Side-chain preferences of a nanobody modelled against an ADF-H domain protein

The starting design is a 121-residue nanobody that rests its three complementarity-determining regions (CDRs) against a largely helical face of an ADF-H domain-containing protein from Syngnathidae. All structures and binding effects described here are model predictions, and experiments might show otherwise.

Target sequence: MMGTKLDDALQQKLRNLIHHKHALIFKLDDLFLVLDQEHENISLDDLRNKIPENQPRIIAYAYDYNGPSGTTTFHKMVIFVKPESSPGCSIRTLMAYAFSVGLVKDAMLTSTSLEILNKNDLTEQWVKNQLAR

Starting nanobody sequence: QVQLVETGGGLVQPGGSLRLSCTASGFTFKYYFMHWVRQAPGKGLEWLSGIISDGDFKFYADSVKGRFTISRDNAKNTLYLQMNSLQPDDTAVYFCAKVDGRYFSDDMRYWGQGTQVTVSS

Predicted complex (target, then binder):
């Protein structure tokens, strides 16, 4: 029973994603989830600018922030950039991406995933609000 | 053996609402994407909506986006479709569906007997 695939090297890379502000951006090439971009020490604001317009992407991001108690909280999160369907991005394609979010969450050992429809929604305040919910 | 049983159809006036249910058995429901499709008289199957295994992401055909809402309760092995602002073109037999793969294919392998929705003119 076949879905999309994430190769062992990328699984290991995701398992080792432990550094603050380290981002891996994935896209599908046919049935394979492939690394599109990698950024070290990238803020959410700058990460937003790396996302192509109207194209789906899956972003694995390691992020921490100081909470109200002064405690730093480390988050590994998967962000599904899920645009509306279009001639270049069918609903079937978007579902293959949604399946692949599960593969990435498993590889990162995280249950945290966020969905954005517009890359401009990707702000530090928005992410903090989603994580607080 | 996979079984899907649709209920909740009926006769409704234009602008009305209905909620469909689909009870599933014979497979581990929570591992599969689930879908709603419909078939109007004399027409082929039309895919309407899909939902991923844990319910976190939902997908809609343009014809129903904003009017229909898919949801699932994995503890009850049940899939739902809330249909609002129904119009005469929504008249059809509605089926829940499971594909043989885990997310989506052209081959919607399993659906039940369906439930009739009739929207009077």
């Amino acid at each position: 029973m076949m879905g999309t695939k994430l190769d062992d090297a990328l699984q290991q890379k995701l398992r080792n994603l432990i550094h603050h502000k380290h981002a891996l951006i994935f896209k599908l090439d046919d049935l394979f989830l492939v690394l599109d971009q990698e950024h070290e020490n990238i803020s959410l604001d700058d990460l937003r600018n790396k996302i192509p317009e109207n194209q789906p992407r899956i972003i694995a991001y390691a992020y921490d922030y100081n909470g109200p108690s002064g405690t730093t909280t480390f988050h590994k999160m998967v962000i599904f950039v899920k645009p509306e369907s279009s001639p270049g991005c069918s609903i079937r394609t978007l579902m293959a991406y949604a399946f692949s979010v599960g593969l990435v969450k498993d590889a990162m050992l995280t249950s945290t995933s966020l969905e954005i429809l517009n890359k401009n929604d990707l702000t530090e305040q928005w992410v903090k609000n989603q994580l607080a919910r | 053996q996979v079984q899907l049983v649709e209920t909740g159809g009926g006769l409704v006036q234009p602008g009305g609402s209905l909620r469909l249910s689909c009870t599933a058995s014979g497979f581990t429901f929570k591992y599969y994407f689930m879908h709603w499709v419909r078939q109007a008289p004399g027409k082929g199957l039309e895919w309407l909506s899909g939902i991923i295994s844990d319910g976190d992401f939902k997908f809609y055909a343009d014809s129903v986006k904003g009017r229909f809402t898919i949801s699932r309760d994995n503890a009850k092995n049940t899939l739902y479709l809330q249909m609002n602002s129904l119009q005469p073109d929504d008249t059809a037999v509605y089926f829940c569906a499971k594909v043989d793969g885990r997310y989506f294919s052209d081959d919607m392998r399993y659906w039940g007997q369906g439930t009739q929705v009739t929207v009077s003119s």

Numbering is sequential along each chain and follows no antibody scheme. The site centres on target Met95, surrounded by binder Phe33, His35, Trp47, Phe59 and Phe104. To one side, binder Phe57 reaches the target's strands; to the other, CDR3 covers target Phe99 and forms a salt bridge with target Arg92. Each round mutates the working design, meaning the best variant so far.

In round 1, calculations indicate that Tyr32Phe/Phe59Tyr strongly disfavors complex formation. Tyr32 in CDR1 has no lasting contact, whereas Phe59 in CDR2 lies among target Lys82, Ile91, Leu94, Met95 and Ala98. The variant cannot be placed reliably. A hydroxyl may be costly in this mostly nonpolar patch, although the two mutations are not separated.

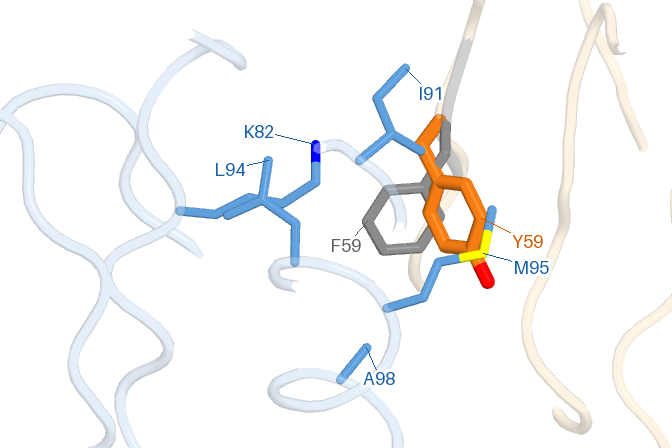
Phe59Tyr overlaid on the earlier pose, with the old side chain gray, the new one orange, and target Lys82, Ile91, Leu94, Met95 and Ala98 blue. Each close-up shows one of several predicted models, with close polar atoms joined by dashes; the discussion ignores those that don't recur across predictions.

Round 2 tries Phe104Gln, and predicted binding goes down. This CDR3 ring lies against target Arg92 and Met95, and with glutamine no dependable pose emerges. A flexible polar amide probably suits that surface poorly.

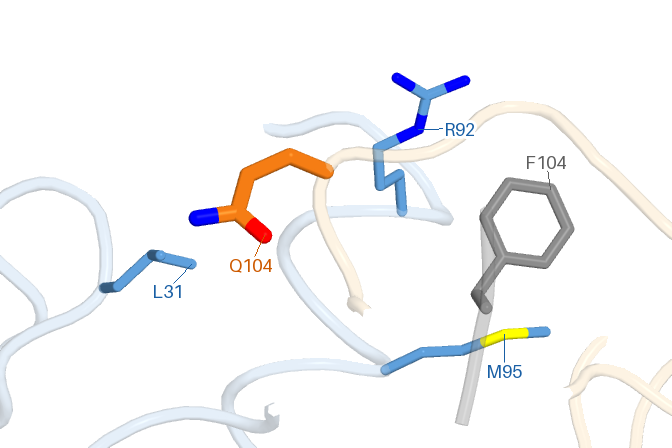
Phe104Gln overlaid on the earlier pose, beside target Leu31, Arg92 and Met95.

Phe59Gln, in round 3, puts modelled binding far below that of the working design. The ring that meets target Ile91, Leu94 and Met95 is gone, and the binder's placement becomes uncertain. This single mutation suggests that the patch needs a nonpolar partner.

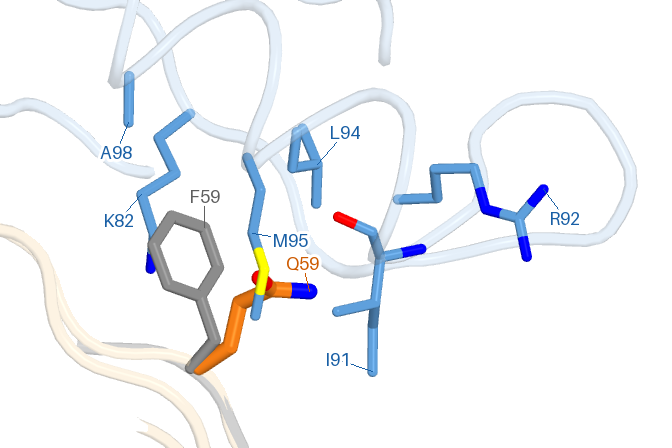
Phe59Gln overlaid on the earlier pose, near target Lys82, Ile91, Leu94, Met95 and Ala98.

After Ile52Phe/Phe57Tyr in round 4, binding is expected to be much reduced. Within CDR2, Ile52 only grazes target Ala98, while Phe57 nestles against target Phe80, Ala98, Val101 and Glu115. The variant has no convincing pose, which could reflect added bulk at 52, the hydroxyl at 57, or both.

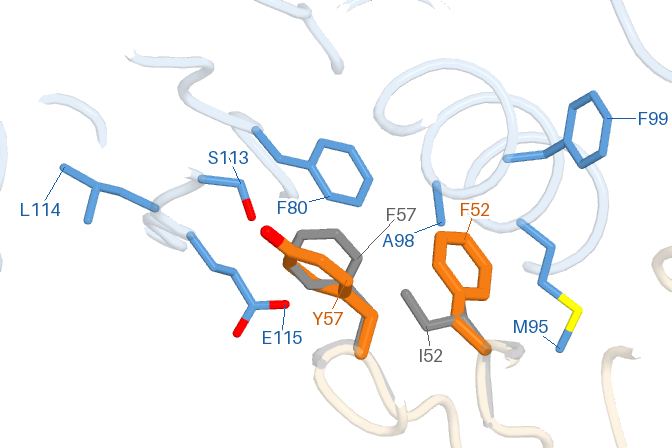
Ile52Phe/Phe57Tyr overlaid on the earlier pose, near target Phe80, Ala98, Phe99 and Glu115.

In round 5, Phe104Tyr is computed to be neutral toward complex formation. Tyrosine keeps the packing on target Arg92 and Met95, so a hydroxyl seems acceptable when the ring remains. Binder Arg102 loses its contact with target Phe99, and the mutation is not kept.

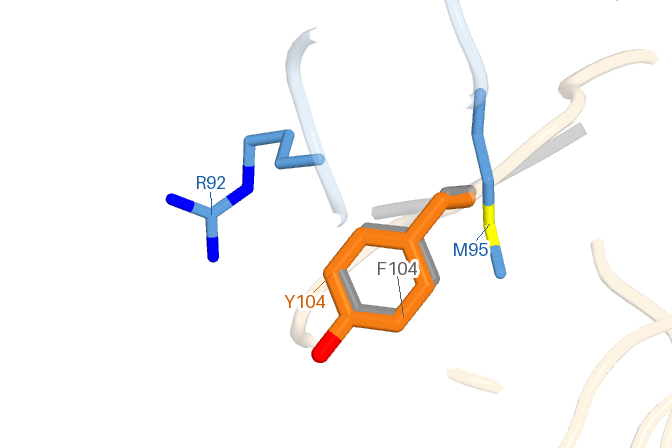
Phe104Tyr beside target Arg92 and Met95.

Round 6 introduces Lys58Asp, and predicted binding stays put. This CDR2 residue hydrogen-bonds to target Lys82 through the backbone both before and after, which may explain why reversing its charge matters little. Binder Arg102 again loses contact with target Phe99.

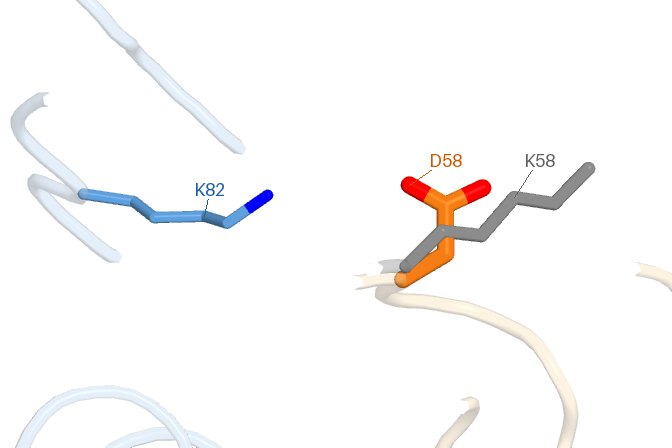
Lys58Asp beside target Lys82.

Gly101Met, in round 7, lowers modelled binding sharply relative to the working design. The CDR3 glycine only brushes target Met1, yet the variant has no trustworthy placement. The loop may need the compactness or backbone freedom of glycine.

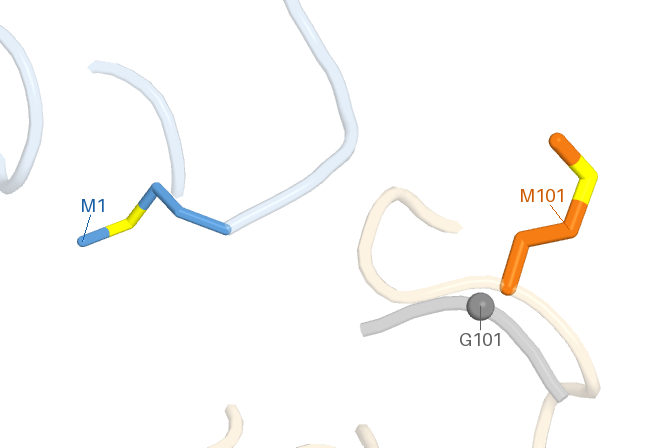
Gly101Met beside target Met1.

After Gly50Pro/Ile52Leu in round 8, expected binding is greatly reduced. The original CDR2 residues make only glancing contact, with target Met95 and Ala98 respectively, and the variant's pose is unresolved. Proline could distort the backbone leading into the loop, but leucine may also contribute.

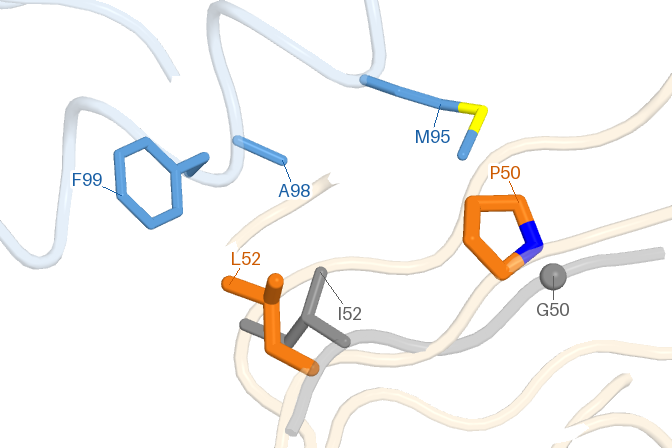
Gly50Pro/Ile52Leu near target Met95, Ala98 and Phe99.

In round 9, calculations indicate that Arg102Tyr/Met108Phe favors complex formation, and this CDR3 pair enters the working design. Tyr102 lies on target Phe99 as arginine did, and neighboring Tyr103 gains contact with target Met95. Position 108 has no persistent target contact in either form. An aromatic partner may suit Phe99 better, or Phe108 may support the loop; neither can be credited alone.

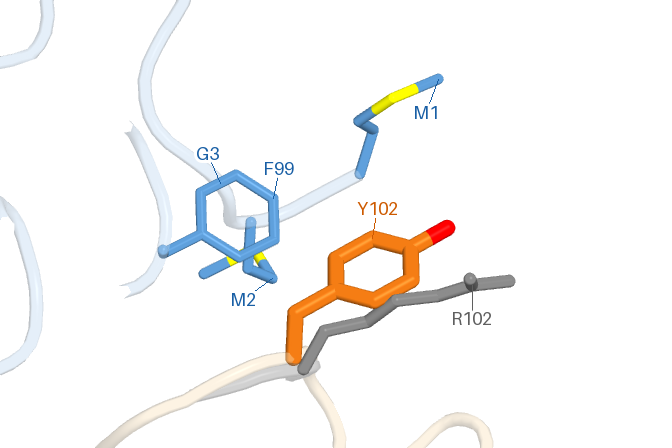
Arg102Tyr among target Met1, Met2, Gly3 and Phe99.

Round 10 tests Asp100Thr/Asp106Glu in CDR3, and predicted binding holds level. Neither residue at 100 engages the target steadily, while Glu106 trades the salt bridge with target Arg92 for a marginal contact. The contacts do not explain why this costs so little.

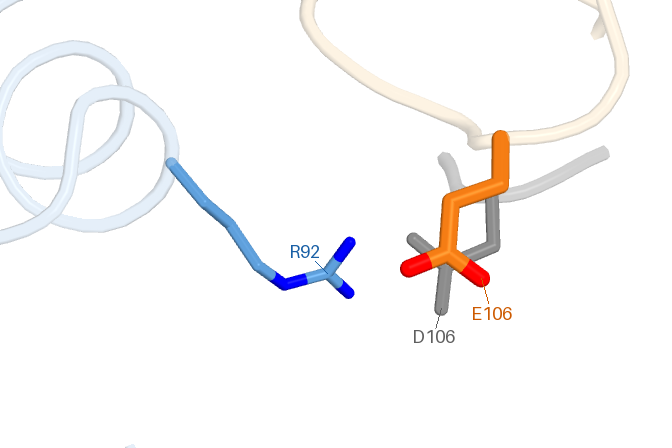
Asp106Glu beside target Arg92.

Phe104Leu, in round 11, leaves modelled binding on a par with the working design. Leucine gives up the packing on target Arg92 and Met95, and binder Tyr103 leaves target Ala96 and Phe99. Meanwhile binder Asp100 gains target Met2, and binder Tyr102 gains target Met95 and Ala96. This redistribution may compensate for the missing ring.

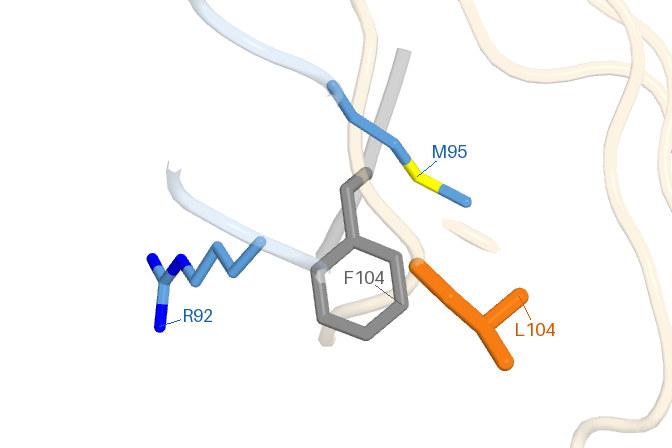
Phe104Leu near target Arg92 and Met95.

After Gly101Ser in round 12, binding is expected to be reduced. Glycine has no stable target contact in the working design, and serine just reaches target Met2. Since both serine and methionine are disfavored, the loop plausibly prefers no side chain here.

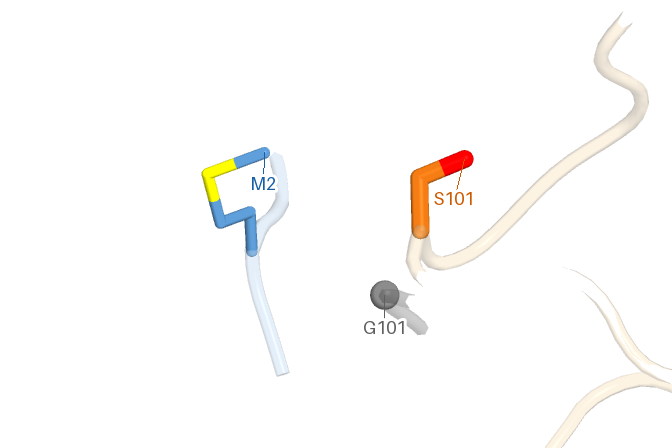
Gly101Ser beside target Met2.

In round 13, Lys58Glu is calculated to have little effect on complex formation. The backbone hydrogen bond to target Lys82 persists, as with aspartate, again suggesting that this side chain contributes little.

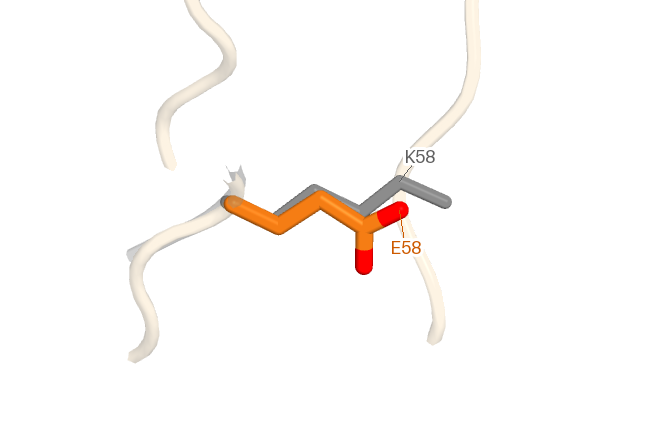
Lys58Glu, with no target residue close enough to be drawn.

Round 14 makes Ile52Thr, and predicted binding rises greatly, so the mutation joins Arg102Tyr/Met108Phe in the working design. Both side chains merely skim target Ala98, so direct contact does not explain the gain. Threonine keeps the branched shape of isoleucine but is smaller and more polar, which may help CDR2 settle against the target.

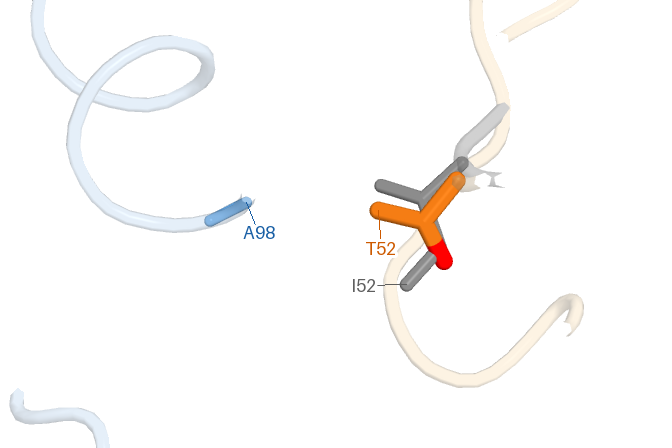
Ile52Thr beside target Ala98.

Phe33Val/Lys58Asn, in round 15, drops modelled binding far below the working design. Phe33 in CDR1 now spans target Met95, Ala98 and Phe99, whereas valine scarcely reaches Phe99, although binder Thr52 comes to rest on Ala98. Asn58 retains the backbone bond to target Lys82. Given the earlier tolerance at 58, the lost ring is the likelier cause, though it is not tested alone.

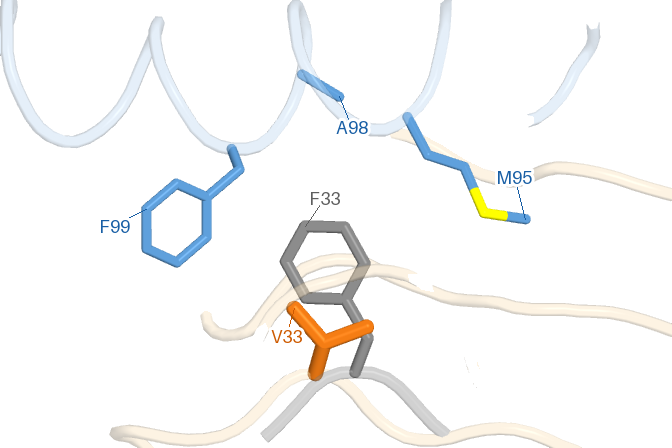
Phe33Val near target Met95, Ala98 and Phe99.

After Asp106Gly in round 16, expected binding is reduced. The salt bridge with target Arg92 gives way to a faint contact. Glutamate also loses the bridge, without apparent penalty when paired with Asp100Thr, so the cost here may come from removing the negative charge or loosening the loop.

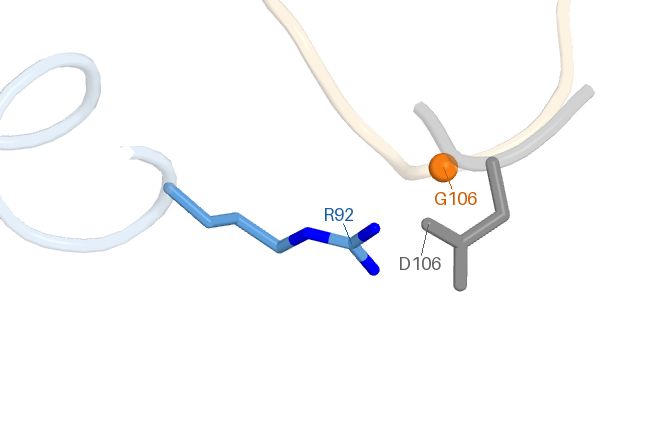
Asp106Gly beside target Arg92.

In round 17, calculations indicate that Phe57Lys strongly disfavors complex formation. The ring that covers target Phe80, Ala98 and Val101 is lost, and no reliable pose remains. Lysine could in principle pair with target Glu115, but nonpolar packing appears to matter more.

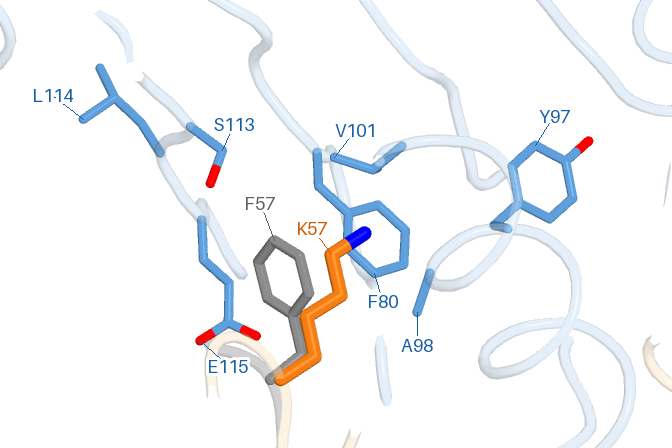
Phe57Lys overlaid on the earlier pose, near target Phe80, Ala98, Val101 and Glu115.

Round 18 tries Phe57Pro/Tyr103Gln, and predicted binding falls steeply. The pair removes both the CDR2 ring beside target Phe80 and the CDR3 ring on target Gly3, Met95, Ala96 and Phe99, leaving the binding mode uncertain. Either loss, or the backbone constraint of proline, could be responsible.

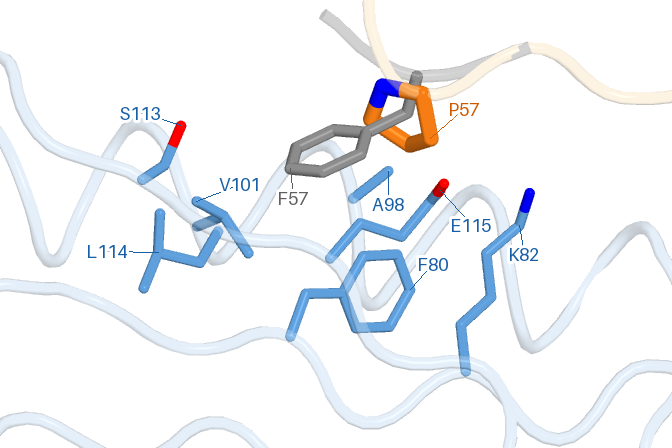
Phe57Pro overlaid on the earlier pose, near target Phe80, Ala98, Val101 and Glu115.

The best variant in the series is Ile52Thr/Arg102Tyr/Met108Phe, from round 14. It is predicted to bind far better than the starting design, and its interface is modelled with confidence.

Its sequence is: QVQLVETGGGLVQPGGSLRLSCTASGFTFKYYFMHWVRQAPGKGLEWLSGITSDGDFKFYADSVKGRFTISRDNAKNTLYLQMNSLQPDDTAVYFCAKVDGYYFSDDFRYWGQGTQVTVSS

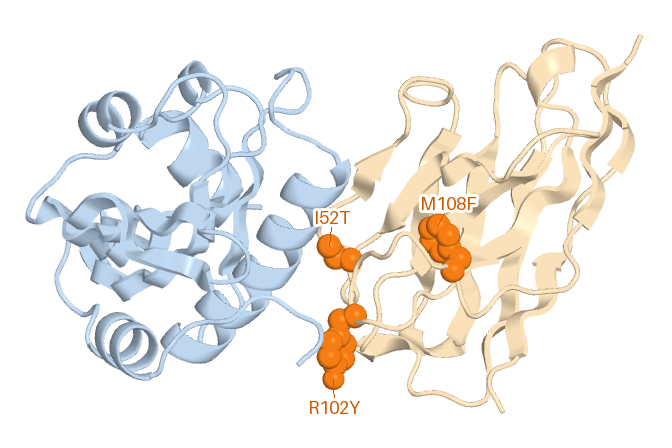
The final complex, with the target pale blue, the binder pale orange, and the side chains of Ile52Thr/Arg102Tyr/Met108Phe as orange spheres.

Taken together, the predictions favor an aromatic cover over the target helix bearing Met95, Ala98 and Phe99. Binder Phe33, Phe57, Phe59 and Tyr103 carry much of it, supported by His35 and framework Trp47. Polar contacts border this core in the final model: binder Asp54 and Asp56 form salt bridges with target Lys105, Asp56 also hydrogen-bonds to target Ser113, and binder Asp106 pairs with target Arg92.

Elsewhere on the binder, the predictions favor threonine at 52, glycine at 101, an acidic residue at 106, and Tyr102 together with Phe108. Position 58 accepts either charge, and 104 accepts phenylalanine, tyrosine or leucine but disfavors glutamine. The changes they most clearly argue against are replacing the rings at 57 and 59 with charged or polar chains and adding a side chain at 101. Shrinking Phe33, adding hydroxyls at 57 or 59, and placing proline in CDR2 also look unfavorable, although that evidence comes only from paired mutations.